A minibinder for the Sfi1 spindle body domain-containing protein of Dendrothele bispora

The surface covered by the binder was a mostly helical stretch of the Sfi1 spindle body domain-containing protein from Dendrothele bispora. It was rich in aromatic side chains, with charged residues alongside them and a short loop at one end. All structures and binding effects described here were inferred by computation rather than observed in experiments.

Target sequence: MELRPVYKVNYLRARARWDRWQEELILVKKEMEWRITWFEHAHEVWTKRSKLEDMSEGAKVYAKLQAQKWGMFATRSRRAFGQYLGNAKLRR

Starting binder, 90 residues: SELQELWLEFLDNVDLFYARLFRAAFSSEDLSDSEIIELIEKADQFSSIEFEVFLAFEKAEDSGEDDSAEEFKEFLEEQKERMEEIVEDV

Predicted starting complex, target first:
Amino acid sequence: MELRPVYKVNYLRARARWDRWQEELILVKKEMEWRITWFEHAHEVWTKRSKLEDMSEGAKVYAKLQAQKWGMFATRSRRAFGQYLGNAKLRR
Amino acid sequence: SELQELWLEFLDNVDLFYARLFRAAFSSEDLSDSEIIELIEKADQFSSIEFEVFLAFEKAEDSGEDDSAEEFKEFLEEQKERMEEIVEDV
């Protein structure tokens, strides 16, 4: 049996956490940049894990889903960062 | 199953540990480069622990042995302690 329901719950919870983080951001440019750095690093690490030769197919699938999660965080963070820099008055 | 419930509970714990780590970073307005590197290294340790726990979960599910859920639970508690130690310095 695949772990598809577990992976789906993981994804939905990660998305909800991302939404809350956007609302709680202390709007300091350096903090936004290091978060994006971490998200991109996590994406790269999980991508490498998905390509390990001695791992089960389940482990490779799990790693691919984690890489997709962190990649989504990176993409959404870059979009929000761009809007923040252009719409500072919306911070209120 | 019991294994799946334990796994889902662990994922909730991982989410909370990430939230604690990043929440501490939000409390400091001027992080130095060395502080940022340290936070990334701690987050990377969470990522590594998460993968180790997934592999143990998969092995427990594949084994089908009667004691697999209890053994997995003990392993989980050990890994949660590792994660607590990592955030204790934040």
């Amino acid at each position: 049996m695949e772990l598809r329901p577990v992976y789906k719950v993981n994804y939905l919870r990660a998305r909800a956490r991302w939404d809350r983080w956007q609302e709680e951001l202390i709007l300091v440019k350096k903090e936004m940049e290091w978060r994006i750095t971490w998200f991109e690093h996590a994406h790269e690490v999980w991508t490498k894990r998905s390509k390990l030769e001695d791992m089960s197919e389940g482990a490779k699938v799990y790693a691919k889903l984690q890489a997709q999660k962190w990649g989504m965080f990176a993409t959404r963070s870059r979009r929000a960062f761009g809007q923040y820099l252009g719409n500072a008055k919306l911070r209120r | 199953s019991e294994l799946q419930e334990l796994w889902l509970e662990f994922l909730d714990n991982v989410d909370l540990f990430y939230a604690r780590l990043f929440r501490a970073a939000f409390s400091s307005e001027d992080l130095s480069d060395s502080e940022i590197i340290e936070l990334i290294e701690k987050a990377d340790q969470f990522s590594s622990i998460e993968f180790e726990v997934f592999l143990a979960f998969e092995k427990a599910e594949d084994s089908g042995e009667d004691d697999s859920a209890e053994e997995f639970k003990e392993f989980l508690e050990e890994q949660k302690e590792r994660m607590e130690e990592i955030v204790e310095d934040v």

The binder presented two helices to this surface. From the first, A25, F22 and Y18 lay over the target's W34, W38 and W70, while W7 met target Y62. From the second, I36, I40 and A43 also covered the target's W34 and W38. Binder D44, S47 and E50 formed a run of hydrogen bonds to target H41, W46, R49 and Y62. Further along, binder F51, F54 and L55 gathered around target M55 and A59, and binder E58 hydrogen-bonded to S56 in the target's loop. This starting design served as the first lead.

The first design combined A43G and F54P, and its predicted binding was far poorer. No reliable pose emerged. Binder A43 had rested on target W38, and F54 on the target's G58, A59 and Y62. Glycine and proline both tend to destabilize helices, so either could have undermined the second helix.

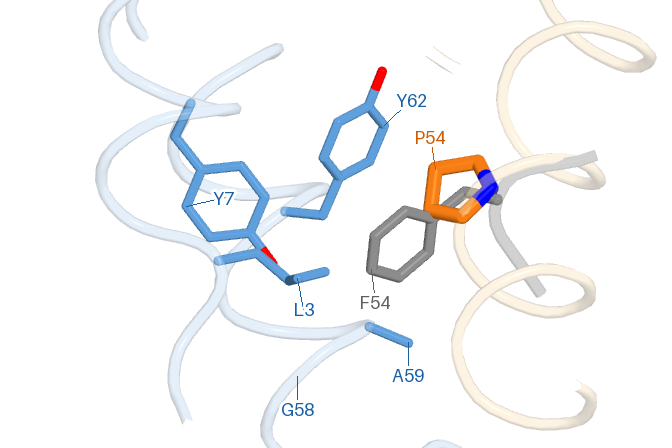
F54P laid onto the earlier pose near target G58, A59 and Y62, with the old side chain gray, the new one orange and target residues blue. Here and below, any dashes link polar atoms that lie close in one sampled model; the description keeps to bonds found in a majority of the models.

For F54L alone, the predicted binding outlook was negative. Leucine kept target A59 and Y62 but exchanged G58 for Y7. The first helix gained contacts near the target's N-terminus, while binder F51 lost target A59 and binder L55 lost target M55. The looser fit around the loop may have outweighed those gains.

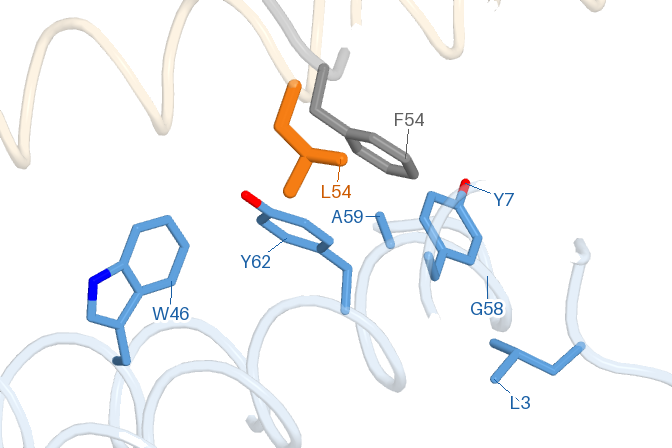
F54L among target Y7, G58, A59 and Y62.

The modelling suggested that D44E with E50Q hindered recognition of the target. The binder took a different pose, giving up the hydrogen bonds from these positions to target H41 and Y62. E44 now made salt bridges with target K29 and R91, and Q50 lay against target W18. The new interactions apparently did not make up for the original ones.

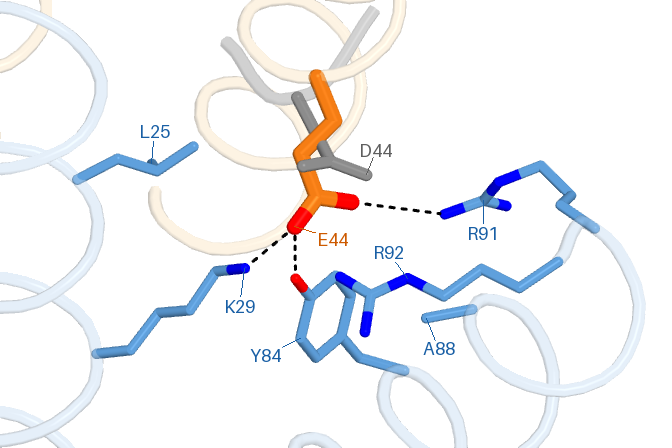
D44E near target L25, K29, Y84 and R91, with the old binder laid onto the new pose.

Against the current lead, D44T was predicted to be about an equally good binder. Threonine preserved the hydrogen bond to target H41, suggesting that a short polar side chain sufficed here without a negative charge. The substitution was not carried forward.

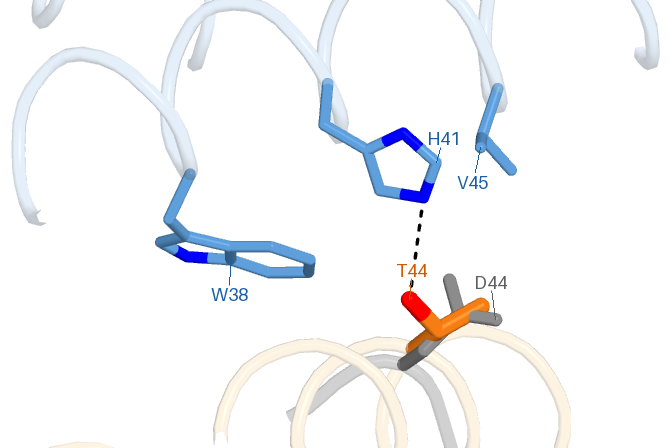
D44T beside target W38, H41 and V45.

With I36K and F51W, binding was expected to be better. Lysine still leaned on target W34, as its long aliphatic stem would allow. Tryptophan retained the target's W46, R49, M55 and A59 and also reached A63, while binder S47 gained a backbone hydrogen bond with target R49. Fuller packing by the larger ring was a plausible explanation, although neither substitution was tested alone. This design became the current lead.

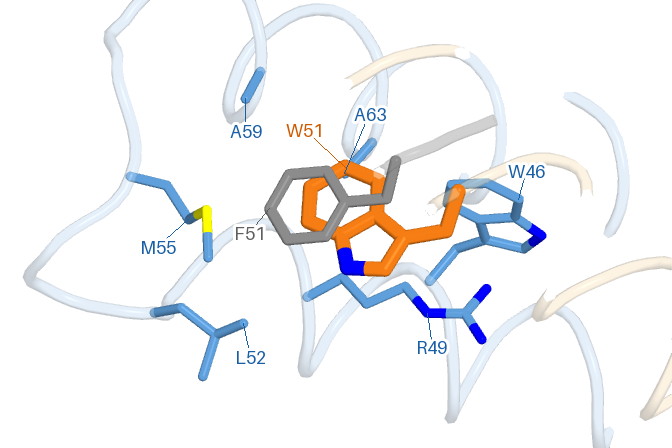
F51W among target W46, R49, M55, A59 and A63.

The computed outlook for I40A with E58R was strongly negative. Binder I40 had contacted target W34 and W38, whereas alanine only grazed W38. Binder E58 had hydrogen-bonded to target S56 and the backbone of A59, whereas arginine found no lasting partner. A carboxylate suits the exposed backbone amides at the start of a helix, where target A59 sat, and arginine cannot play that part. Either loss could have mattered.

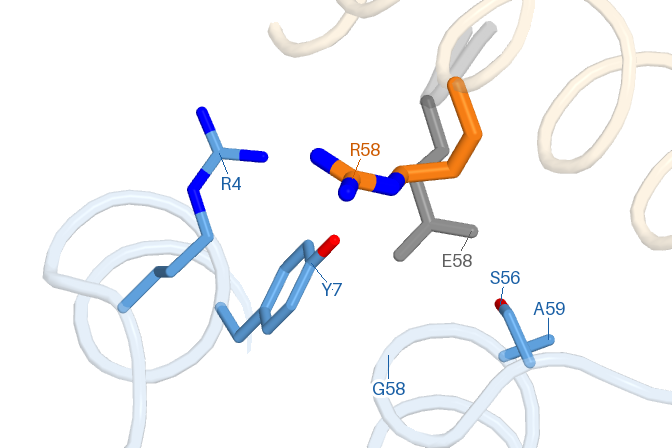
E58R near target S56, G58 and A59.

L8Y with F54I was modelled as impairing recognition. In the first helix, tyrosine brought a previously unengaged position against target V9, N10 and R13. Isoleucine, like leucine, traded target G58 for Y7, and binder E58 lost its bond to the target's A59 backbone. Again, extra contacts near the target's N-terminus seemed not to repay a disturbance by the loop.

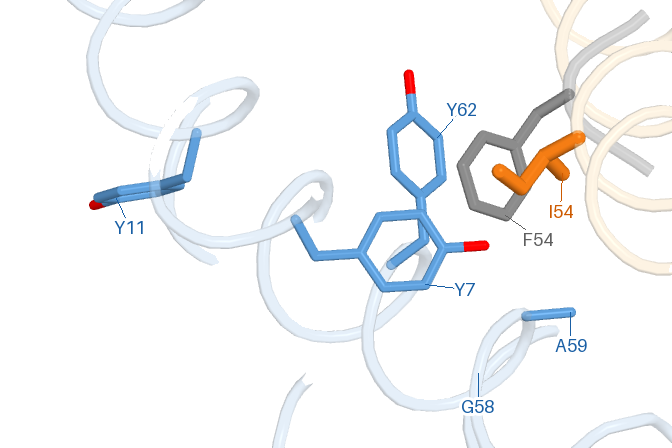
F54I with target Y7, G58, A59 and Y62.

Compared with the current lead, L39A was expected to bind about equally well. Neither leucine nor alanine at this second-helix position engaged the target consistently, which fitted the neutral result. The lead kept its leucine.

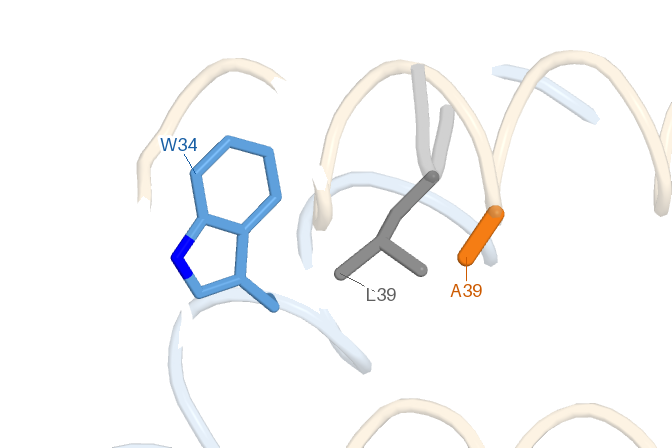
L39A near target W34.

When K36R was paired with F54I, predicted binding was poorer. Arginine stayed on target W34 and added a salt bridge to target E31. Isoleucine held the target's A59 and Y62 but not G58, and binder E58 again lost its bond to the A59 backbone. That repetition cast suspicion on F54I, whose beta-branched shape is less comfortable in a helix, without isolating it.

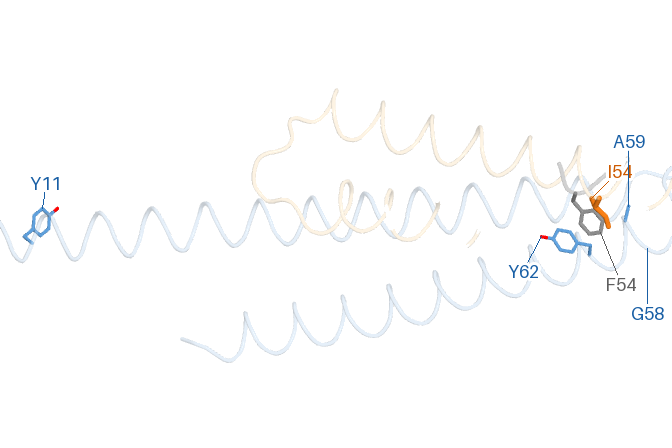
F54I beside target Y11, G58, A59 and Y62.

For Y18M with E58I, the modelled prospects were much worse, and the binder could not be placed with confidence. The pair removed both the first-helix ring that had met target W38 and W70 and the carboxylate that had held the target's S56 and A59. Their separate costs were unknown.

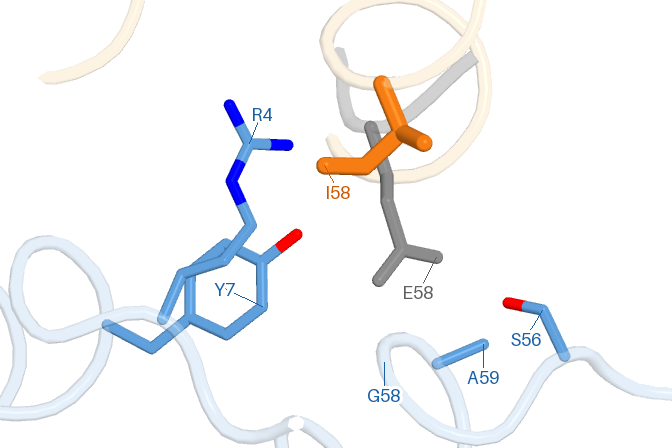
E58I near target S56, G58 and A59.

The calculations suggested that E58P alone severely hindered recognition. This design also lacked a dependable pose. Proline could not reproduce the glutamate's hydrogen bonds to target S56 and A59, and it may have distorted the binder's helix as well.

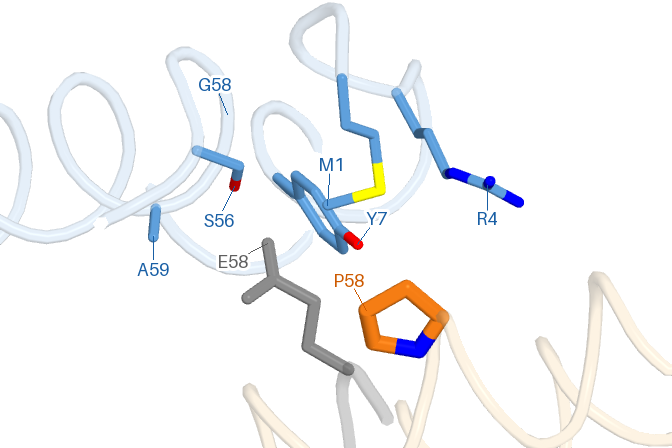
E58P with target S56, G58 and A59.

The F26Q design was predicted to be a weaker binder than the current lead. F26, at the end of the first helix, had only brushed target E31, yet with glutamine the binder adopted another pose, in which this residue met target V28. So light a contact did not readily explain the phenylalanine's importance.

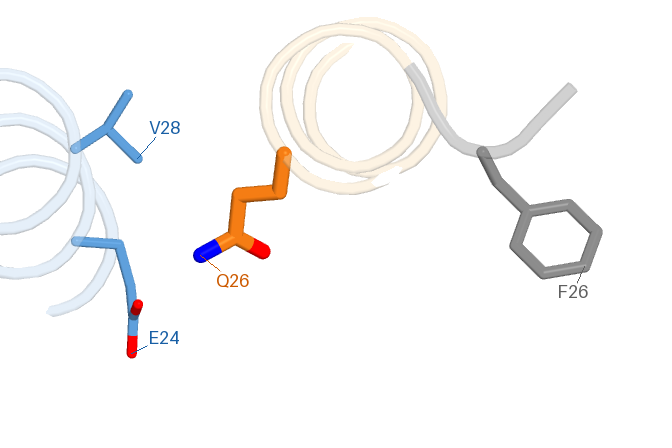
F26Q near target E24 and V28, with the old binder laid onto the new pose.

With Y18L, I40V, S48R and L55R together, binding was expected to be poorer. Binder L18 still reached target W38 and W70, R55 still lay on target M55, and position 48 remained at the fringe of target R49. Valine kept target W34 but lost W38. Reduced cover of that tryptophan may have contributed, despite new contacts near the target's N-terminus, but the four effects could not be separated.

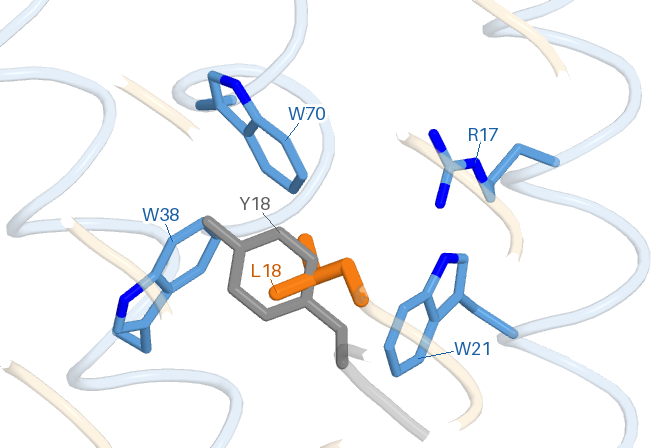
Y18L among target R17, W21, W38 and W70.

The predicted outlook for D44Y with E61K was negative. Tyrosine replaced the hydrogen bond to target H41 with packing against target V45, while binder position 61 had no stable partner before or after. Since threonine had kept that bond and been tolerated, its loss was the likelier cause.

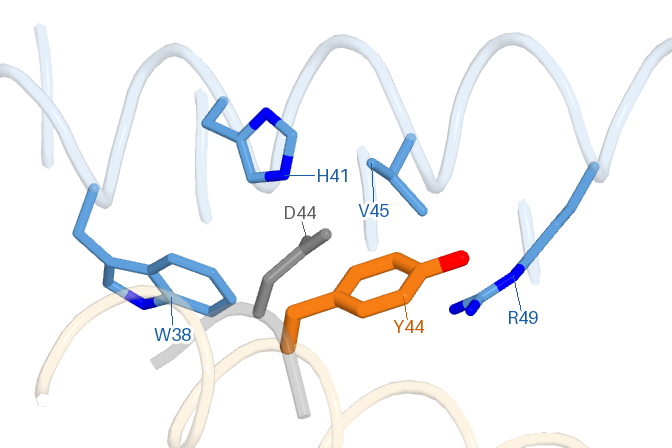
D44Y near target H41, V45 and R49.

The model indicated that E58Q with E61L weakened recognition. Glutamine retained the hydrogen bond to target S56 but not the one to the A59 backbone, and leucine stayed out of the interface. Even a close neutral analogue thus seemed an imperfect stand-in for glutamate, though an indirect effect of E61L remained possible.

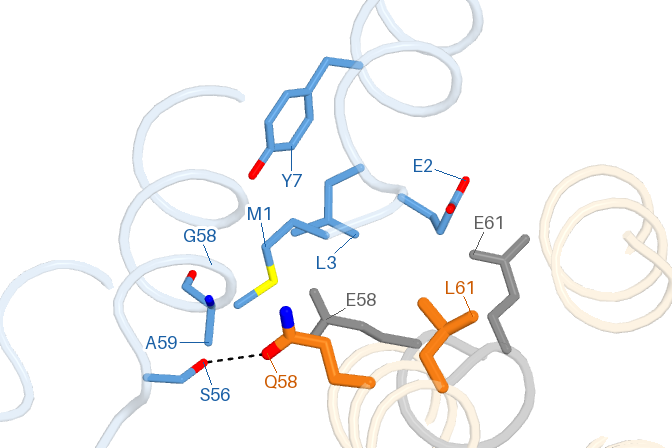
E58Q and E61L with target Y7, S56, G58 and A59.

Relative to the current lead, the design with F54Y and E58F was predicted to bind far more weakly. There was no trustworthy pose to inspect. Phenylalanine could not supply the side-chain hydrogen bonds of binder E58, but whether the added hydroxyl at position 54 also interfered near target G58, A59 and Y62 was unresolved.

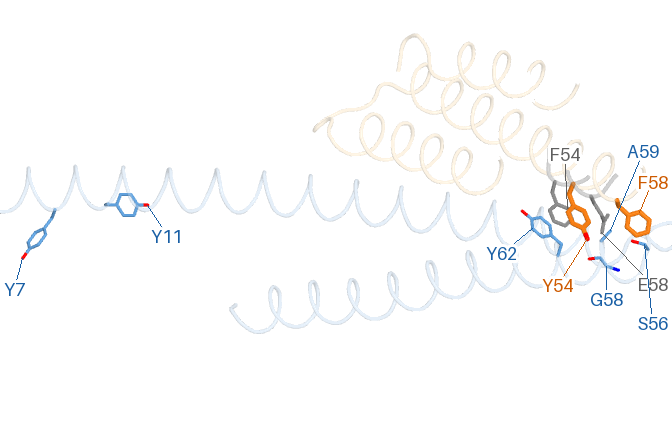
F54Y and E58F near target S56, G58, A59 and Y62.

With I40M alone, computed binding was better. Isoleucine had touched target W34 and W38, and methionine contacted only W38, so the contacts did not explain the gain. Perhaps the flexible, sulfur-containing chain fitted the indole ring more comfortably. M40 joined K36 and W51 in the current lead.

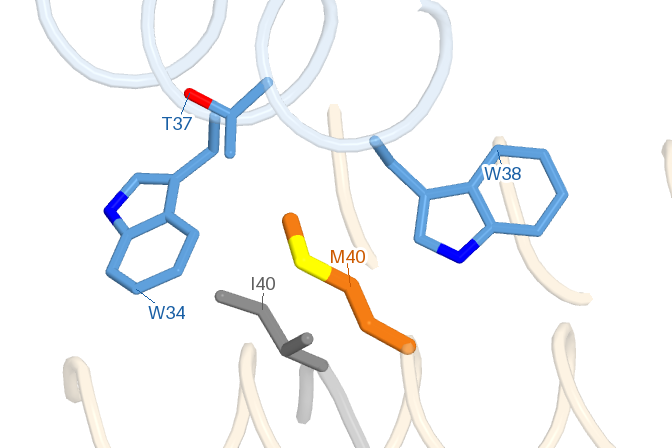
I40M beside target W34, T37 and W38.

For F22E, E29R, F54K and L55I together, the predicted outlook was positive, and all four were kept. Binder E29, in the loop between the helices, had lacked a steady partner, but arginine formed salt bridges with target E24 and E31. Binder E22 retained target W38 while giving up F39 and W70, K54 lay along target A59 and Y62 without G58, and I55 stayed on target M55.

The pose also shifted. Binder L11 reached target Y62, binder L21 reached target W38, and binder A25 made a backbone hydrogen bond to target W34. Meanwhile binder D33 lost target K30 and W34, and binder I37 also left W34. The new salt bridges were an attractive explanation, but no substitution was isolated. Evidently a ring at position 54, and its contact with target G58, could be spared in this setting.

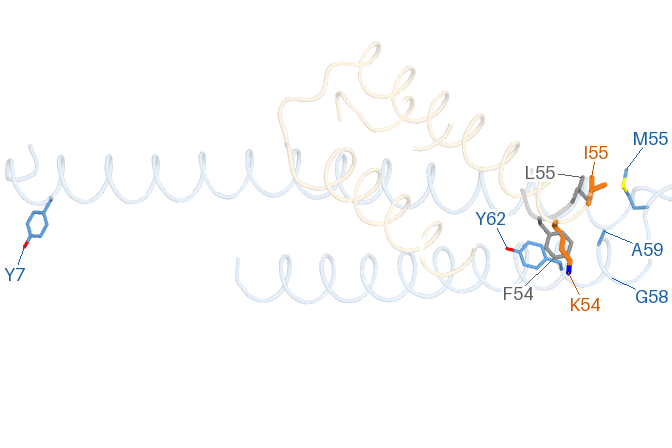
F54K and L55I with target M55, G58, A59 and Y62.

That design was the best overall, with a confidently modelled interface and far better predicted binding than the start. It carried F22E, E29R, I36K, I40M, F51W, F54K and L55I.

Final sequence: SELQELWLEFLDNVDLFYARLERAAFSSRDLSDSEKIELMEKADQFSSIEWEVKIAFEKAEDSGEDDSAEEFKEFLEEQKERMEEIVEDV

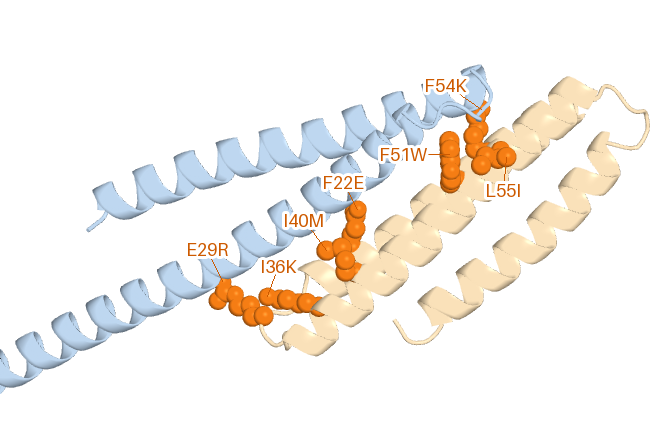
The final complex, with the target pale blue, the binder pale orange and side chains that differ from the start as orange spheres.

Taken together, the predictions favored broad cover of the target's aromatic residues, with polar interactions alongside. Around target W34 and W38, they preferred methionine to isoleucine at binder position 40 and phenylalanine to glutamine at 26, supported by L21, A25, K36 and A43. The best design placed tryptophan at 51 against target W46, M55 and A63, and arginine at 29 beside the acidic E24 and E31, although both arrived with other substitutions. Target H41 was suited by a short hydrogen-bonding residue at 44, either aspartate or threonine, and target Y62 was held by binder W7, L11, E50 and K54.

Glutamate was the favored residue at binder position 58. Every design that replaced it fared worse, although in the final pose it rested against target G58 and A59 without its earlier hydrogen bonds. Position 54 accommodated phenylalanine or, in the shifted pose, lysine, whereas designs with leucine, isoleucine or tyrosine there fell behind. The predictions also argued against proline in the second helix, a bulky ring at 44, and extra contacts near the target's N-terminus gained at the expense of the main site.